A single tryptophan lies in a helix of the target, a DUF2555 domain-containing protein from an unclassified Synechococcus, with acidic loops on either side in the sequence. The binder is a 125-residue nanobody. All structures and binding effects described here are model predictions, and none is an experimental finding.

Target sequence: MGPASITPEQLEAFDEVGIAELARRLEEDDYPTPFAGLGDWHLLRALAIHRPELVKPYVHLVDQEPFDEE

Starting nanobody: QVQLVESGGGLVQAGGSLRLACIASGRTSDLWGMAWFRQAPGKEREFVAAIKLRSGSTYYGESVKGRFTISRDNAKNTVYLQMNRLKPEDTAVYFCAAAGRLLFGYETEGAYDFWGQGTQVTVSS

A model of the two together, with the target as the first chain:
Amino acid sequence: MGPASITPEQLEAFDEVGIAELARRLEEDDYPTPFAGLGDWHLLRALAIHRPELVKPYVHLVDQEPFDEE
Amino acid sequence: QVQLVESGGGLVQAGGSLRLACIASGRTSDLWGMAWFRQAPGKEREFVAAIKLRSGSTYYGESVKGRFTISRDNAKNTVYLQMNRLKPEDTAVYFCAAAGRLLFGYETEGAYDFWGQGTQVTVSS
Repeated sequence: MGPASITPEQLEAFDEVGIAELARRLEEDDYPTPFAGLGDWHLLRALAIHRPELVKPYVHLVDQEPFDEE
Repeated sequence: QVQLVESGGGLVQAGGSLRLACIASGRTSDLWGMAWFRQAPGKEREFVAAIKLRSGSTYYGESVKGRFTISRDNAKNTVYLQMNRLKPEDTAVYFCAAAGRLLFGYETEGAYDFWGQGTQVTVSS
């Protein structure tokens, strides 16, 4: 999922459990290919901006933009 | 800021082994991953191996799978490359690299923010 396709409805659908699972996948690199996690990164970044209290424990995952040029 | 220094290169006969070390210093708590790349004369730099620091996951280039092992000393800021069953085609300058950001493209040079000066490995037949 690219940044232009993230909607307010998607962001509002997350709760603490969903955000923790998103963060776990990013932290553990739980993806089948080198760049498969970029969508999850963009989603967590958007959540950090729009719902900061829920993402506060995970800001270390999204405080720098990753290399994304395949 | 992070500095990387490689060691352990040298001359070895085909079939032999070498162990490279890469010592990281500076703001090493900010690192997400470390890797080895190599460059033979007249060739582009080639991915050899990577380790992700949070998960411990390791990744290898196809030409070295089963012969090389990347590892990290948890008590030291040091990454190793154990190279077994060396071949003349493994002859290259080996570079250590480190990522200061979340590491997705571990096979790609651009993913790594810090680089060592390299250590020469020469495998004679």

Numbering is sequential along each chain and follows no antibody scheme. Mutations always refer to the binder, and each candidate is compared with the parent, the best design up to that point.

The first candidate carries F104R. Binder Phe104, in CDR3, nestles among target Leu26, Phe35, Gly37, Leu38, Trp41 and Pro66. On a first look, F104R seems to hurt predicted binding. No reliable pose emerges, probably because this largely nonpolar pocket is a costly place to bury a charge.

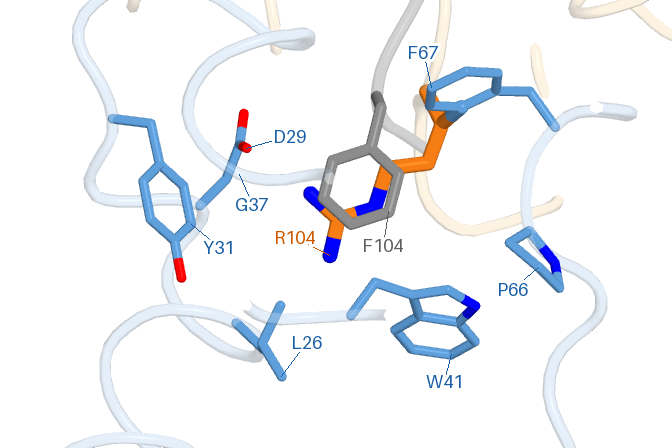
F104R, with the old side chain in gray, the new one in orange and target residues, including Leu26, Trp41 and Pro66, in blue. The close-ups each come from a single predicted structure, whose polar contacts are dashed; the text counts only contacts that most of the models share.

Y106I replaces a CDR3 tyrosine that rests against target Pro34. In summary, it is a predicted setback, and the complex cannot be modelled with confidence. Aromatic rings stack well on proline, and a branched isoleucine may be unable to supply that flat face.

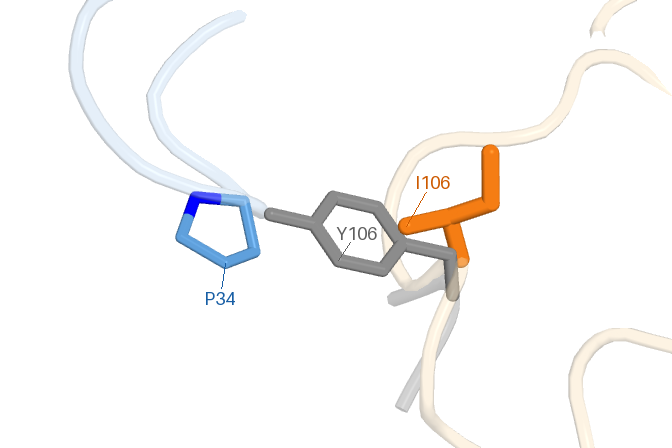
Y106I beside target Pro34.

K52A truncates a CDR2 lysine that lies against target Asp29 and forms a salt bridge with it. Built from the parent, this variant is predicted to be the weaker binder. Its placement is uncertain, but alanine has neither the reach nor the charge to pair with the aspartate.

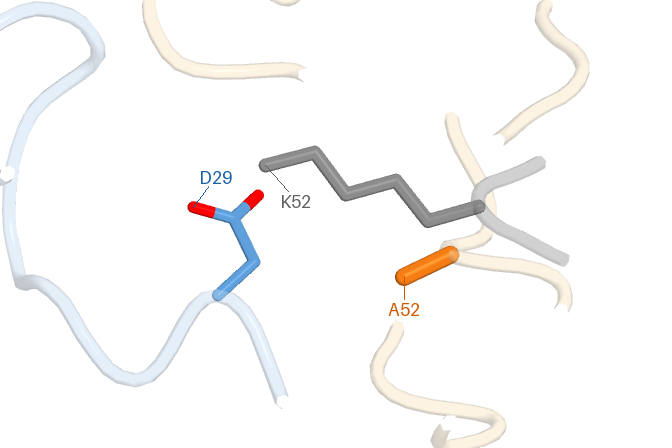
K52A beside target Asp29.

One candidate combines S57N, F104Y and G105Y. Binder Ser57, in CDR2, has no steady contact, Phe104 fills the pocket, and Gly105 grazes target Pro34 and Phe35. The combination seems to help predicted binding greatly and becomes the parent. Tyr104 keeps much of the pocket and adds a hydrogen bond to the backbone of target Gly37. Tyr105 spreads over target Phe35, Phe67, Asp68 and Glu69, while Asn57 only brushes Asp29 and Tyr31. Binder Trp32 gains contacts with target Glu27 and Gln64, although Lys52 loses its salt bridge and Ser55 leaves target Glu28. The tyrosines plausibly contribute, but this candidate cannot apportion the credit.

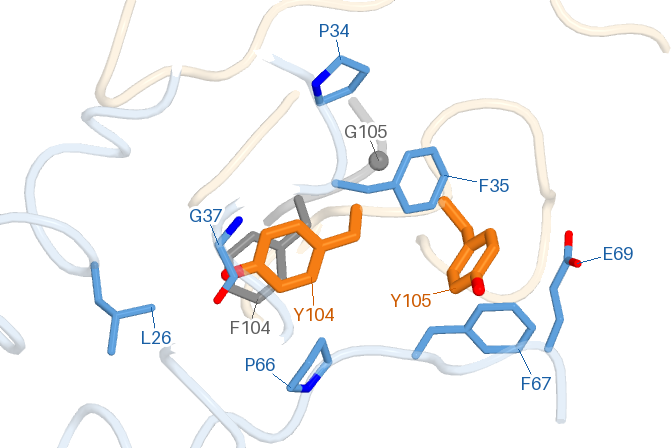
F104Y and G105Y near target Phe35, Gly37, Pro66 and Phe67.

Y59D alters a CDR2 tyrosine that now leans on target Pro34. The predicted result is a large setback, with no dependable pose. Aspartate removes a ring from the proline and brings negative charge toward an acidic target, and either could be responsible.

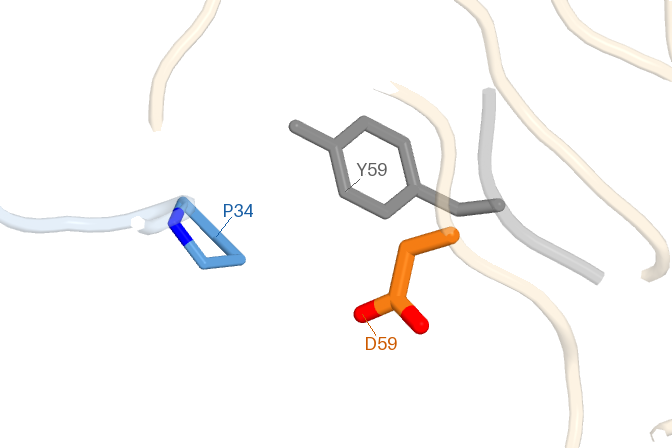
Y59D beside target Pro34.

Y104K, Y106R and T108D are made together in CDR3. Binder Tyr104 holds the pocket, Tyr106 covers target Pro34, and Thr108 touches target Phe67 while hydrogen bonding to Glu69. The variant is expected to bind far more weakly than the parent and has no convincing pose. Two rings give way to cations and an acid is placed near Glu69, so there are several possible causes.

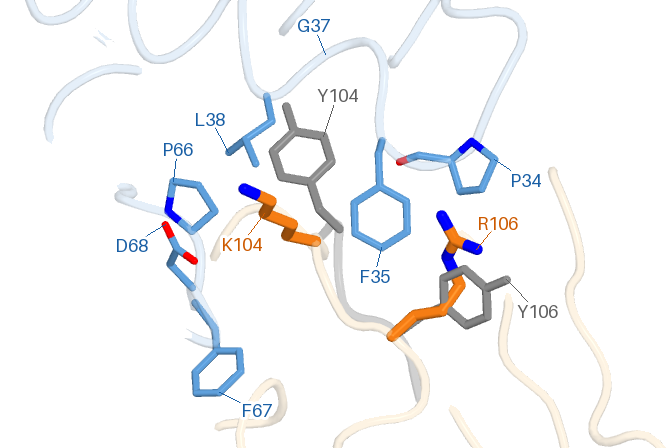
Y104K and Y106R laid onto the parent's pose, with target Pro34, Phe35, Leu38 and Pro66.

S55N lengthens a CDR2 serine that contacts target Asp29 and hydrogen bonds to it. This mutation appears to help predicted binding and is carried forward. Asn55 keeps those interactions and also bonds to the Asp29 backbone, and the salt bridge from binder Lys52 returns. The longer reach of the amide probably secures CDR2 against this acidic loop.

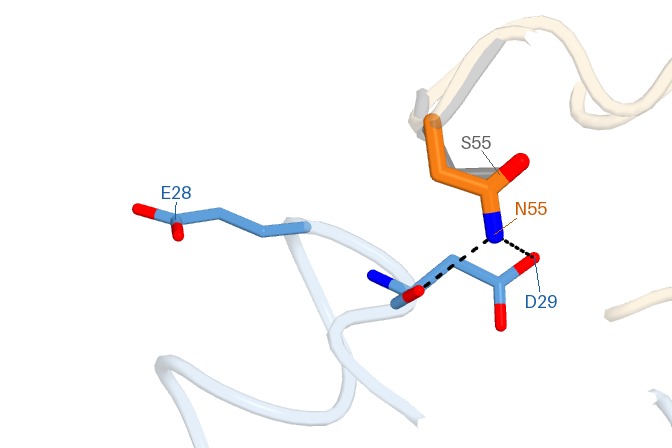
S55N beside target Glu28 and Asp29.

Y104E exchanges the tyrosine that sits among target Phe35, Gly37, Leu38 and Pro66 and bonds to the Gly37 backbone. It amounts to a large predicted setback, and no pose can be trusted. As with the arginine tried earlier, burying a charge in place of a ring is the likely problem, so neither sign seems to suit the pocket.

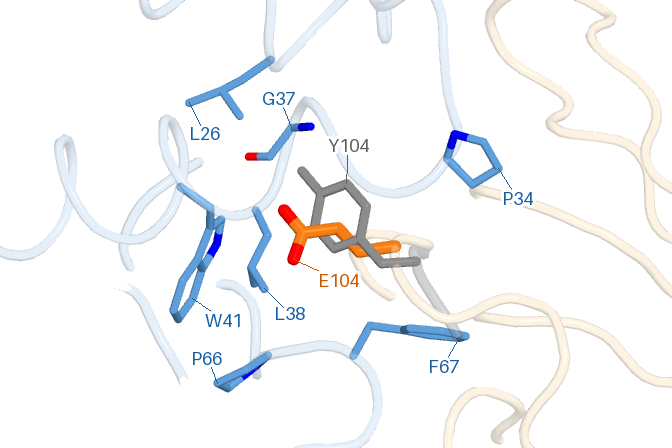
Y104E among target Leu26, Gly37, Leu38, Trp41 and Pro66.

G110D adds a side chain to a CDR3 glycine that only skims target Phe67. This variant is computed to be much the weaker binder, with an unresolved pose. So slight a contact does not explain the loss. The loop may need glycine's flexibility, or the acidic tail of the target may repel aspartate.

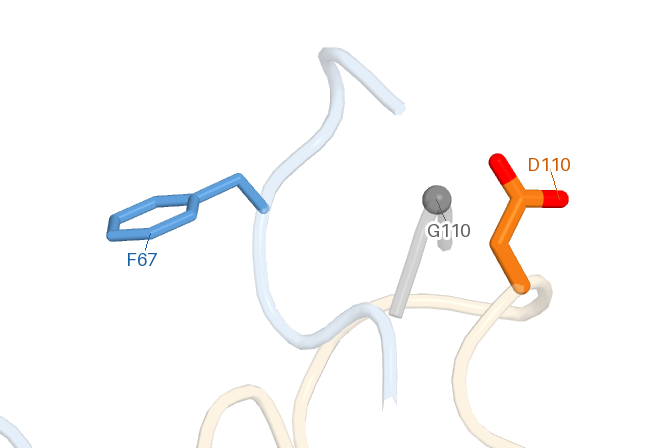
G110D beside target Phe67.

Another candidate joins N55S, Y105R and G110N. Binder Asn55 bonds to target Asp29, Tyr105 lies on target Phe35, Phe67 and Asp68, and Gly110 is at the edge of Phe67. Together the mutations seem to hurt predicted binding severely, and the binder cannot be placed reliably. The first reverses an earlier gain, the second removes a ring from between two phenylalanines, and the third again replaces the glycine. Their separate effects are unknown.

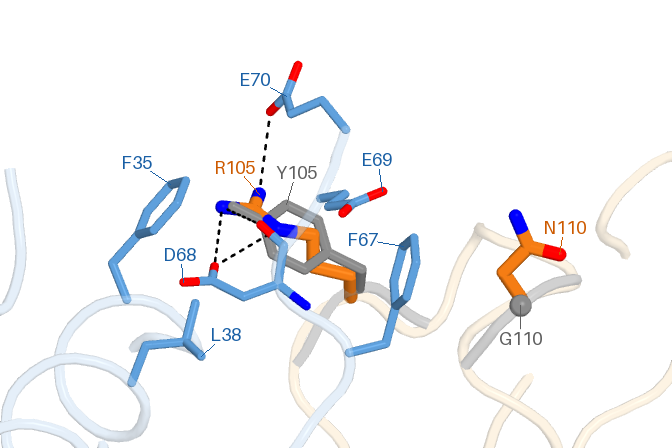
Y105R and G110N near target Phe35, Phe67, Asp68 and Glu69.

R54Q, Y104F and T108E are tested together. Binder Arg54, in CDR2, forms a salt bridge with target Glu27, bonds to its backbone and touches Glu28. Tyr104 bonds to target Gly37, and Thr108 meets target Phe67 and Glu69. Overall this is a major predicted setback, without a credible pose. The lost positive charge, the missing hydroxyl and the new acid near Glu69 could each contribute.

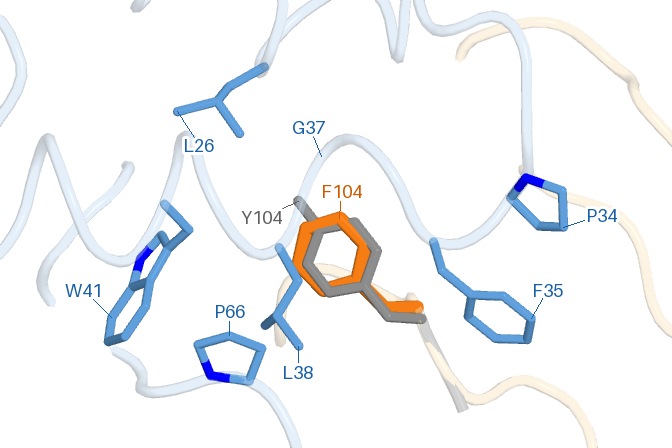
Y104F among target Phe35, Gly37, Leu38, Trp41 and Pro66.

L102F enlarges a CDR3 leucine that contacts target Trp41, Gln64 and Pro66 and shares a backbone-to-backbone hydrogen bond with Gln64. Relative to the parent, the variant is predicted to bind far more weakly. No firm pose is found. A rigid ring may be too bulky here and could disturb the backbone pairing.

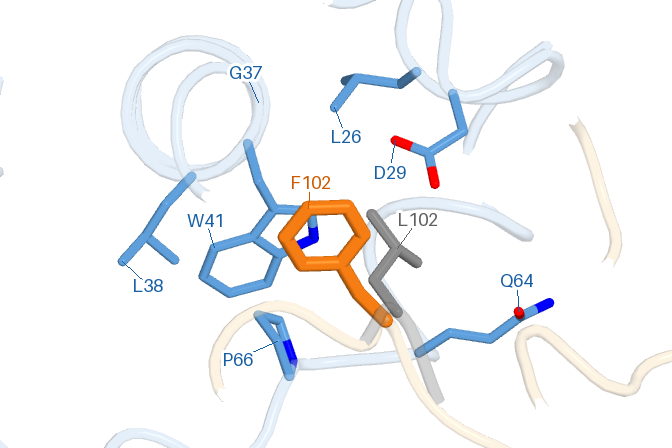
L102F laid onto the parent's pose, with target Trp41, Gln64 and Pro66.

T108S removes a methyl group from the threonine that touches target Phe67 and bonds to Glu69. It seems to help predicted binding, and the candidate becomes the parent. Ser108 makes the same contacts, so these do not explain the gain. An unbranched side chain may simply position its hydroxyl more easily.

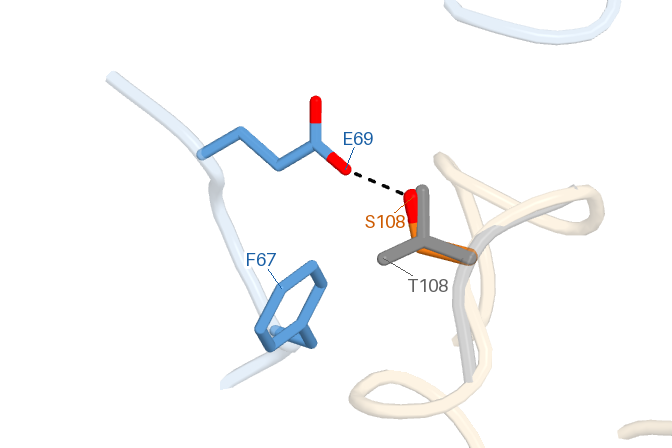
T108S beside target Phe67 and Glu69.

Y104F is now made alone, deleting the hydroxyl from the pocket tyrosine that bonds to the backbone of target Gly37. The outcome is a large predicted setback. Phe104 stays in the pocket and picks up target Leu26 and Pro34, but loses Phe35 and the hydrogen bond. Binder Trp32 shifts from target Leu26 and Gln64 toward His60, and new contacts from binder Lys52 and Tyr59 to target Asp29 do not compensate. The hydroxyl thus appears to fix the position of the ring and, with it, the wider interface.

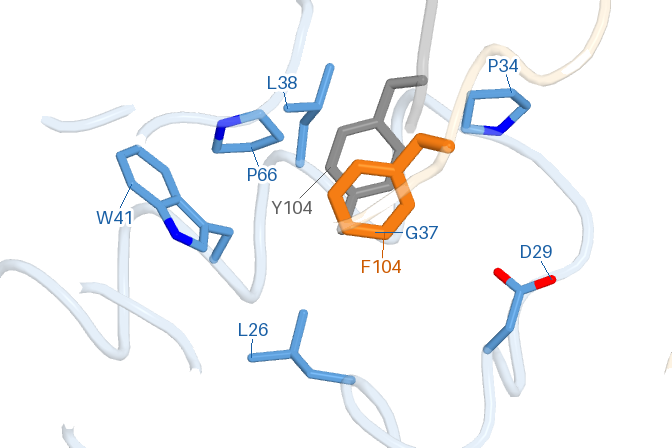
Y104F among target Leu26, Pro34, Gly37, Leu38 and Pro66.

W32R replaces a CDR1 tryptophan that lies against target Leu26, Glu27, Leu61 and Gln64 and hydrogen bonds to Gln64. This variant is predicted to be the stronger binder and is carried forward. Arg32 gives up the packing but keeps the Gln64 bond and adds bonds to the backbone of target Leu26 and Glu27. Binder Asn55 loses one of its bonds to target Asp29. Carbonyls at the end of a helix are good partners for a guanidinium group, and the acidic surroundings probably favor its charge.

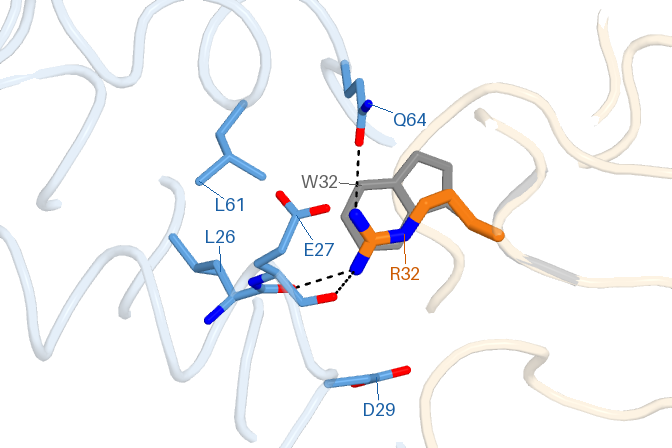
W32R near target Leu26, Glu27, Leu61 and Gln64.

Y104F is then tested in the Arg32 parent, where Tyr104 still occupies the pocket and bonds to target Gly37. It seems to hurt predicted binding greatly. Phe104 now makes only glancing contact with target Pro34 and Phe67. Binder Arg32, Lys52 and Arg54 lose backbone bonds to target Leu26, Pro34 and Glu27, respectively, despite new contacts that include a salt bridge from Arg32 to Glu27. This again suggests that the hydroxyl anchors the ring.

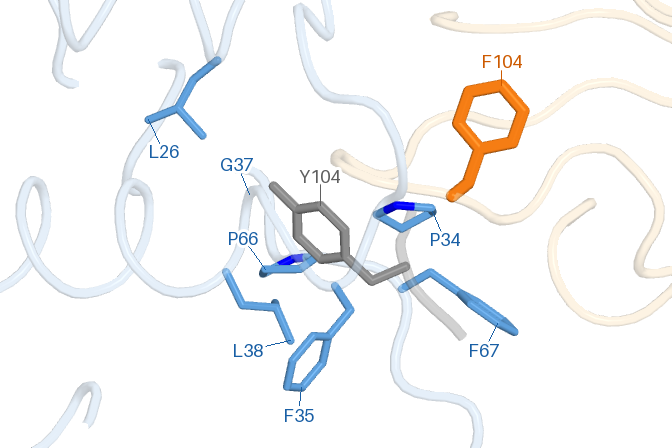
Y104F with target Pro34, Phe35, Gly37 and Phe67.

L102I swaps in an isomer for the leucine that touches target Trp41 and Pro66 and pairs with the Gln64 backbone. In sum, the change is predicted to be about neutral, and the parent is retained. Ile102 preserves the backbone bond and the Pro66 contact while trading Trp41 for Gln64, and binder Tyr105 loses touch with target Asp68. An aliphatic side chain of the same size seems to fit where phenylalanine does not.

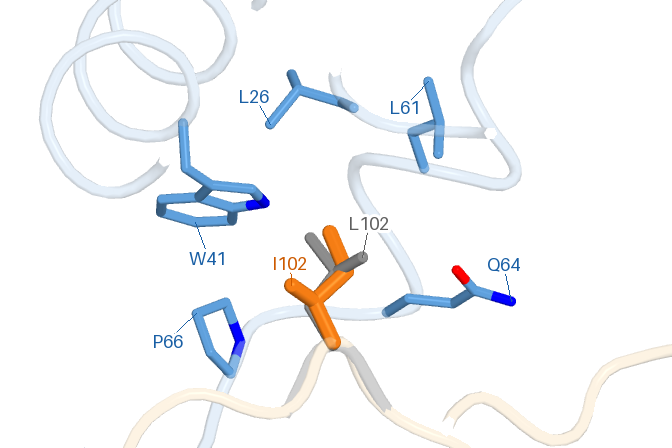
L102I near target Trp41, Gln64 and Pro66.

The best design overall carries W32R, S55N, S57N, F104Y, G105Y and T108S. It is predicted to bind far better than the starting nanobody, with a confidently modelled interface.

Final nanobody: QVQLVESGGGLVQAGGSLRLACIASGRTSDLRGMAWFRQAPGKEREFVAAIKLRNGNTYYGESVKGRFTISRDNAKNTVYLQMNRLKPEDTAVYFCAAAGRLLYYYESEGAYDFWGQGTQVTVSS

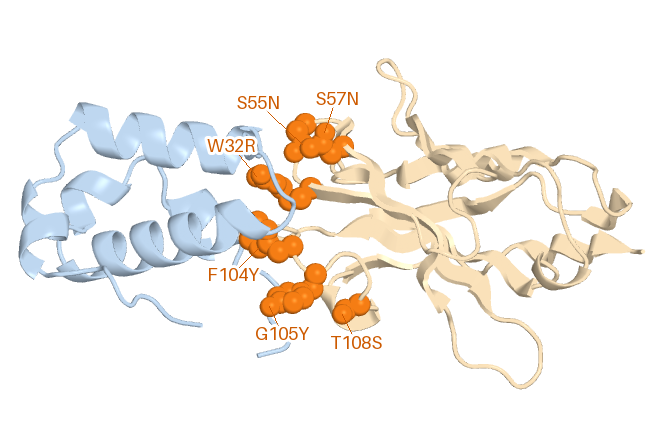
The final complex, with the target in pale blue, the binder in pale orange and side chains that differ from the start as orange spheres.

For this target, the predictions favor a tyrosine at binder position 104, with its ring among target Phe35, Leu38 and Pro66 and its hydroxyl at the Gly37 backbone. Around it they favor aromatic residues at binder positions 59 and 106, against target Pro34, and a medium-sized aliphatic residue at 102, whose backbone pairs with target Gln64. Binder Tyr105 covers target Phe35 and Phe67, although it is never tested alone, and a small hydroxyl side chain at 108 suits target Glu69.

Along the target's stretch from Leu26 to Asp29, the predictions favor cations and hydrogen bond donors, supplied by binder Arg32, Lys52, Arg54 and Asn55, with the evidence for Arg54 being indirect. They disfavor a charge of either sign at binder position 104, loss of the hydroxyl there, a ring at 102, and aspartate in place of Tyr59 or Gly110. Positive charge appears useful along the acidic rim, provided it stays out of the nonpolar pocket.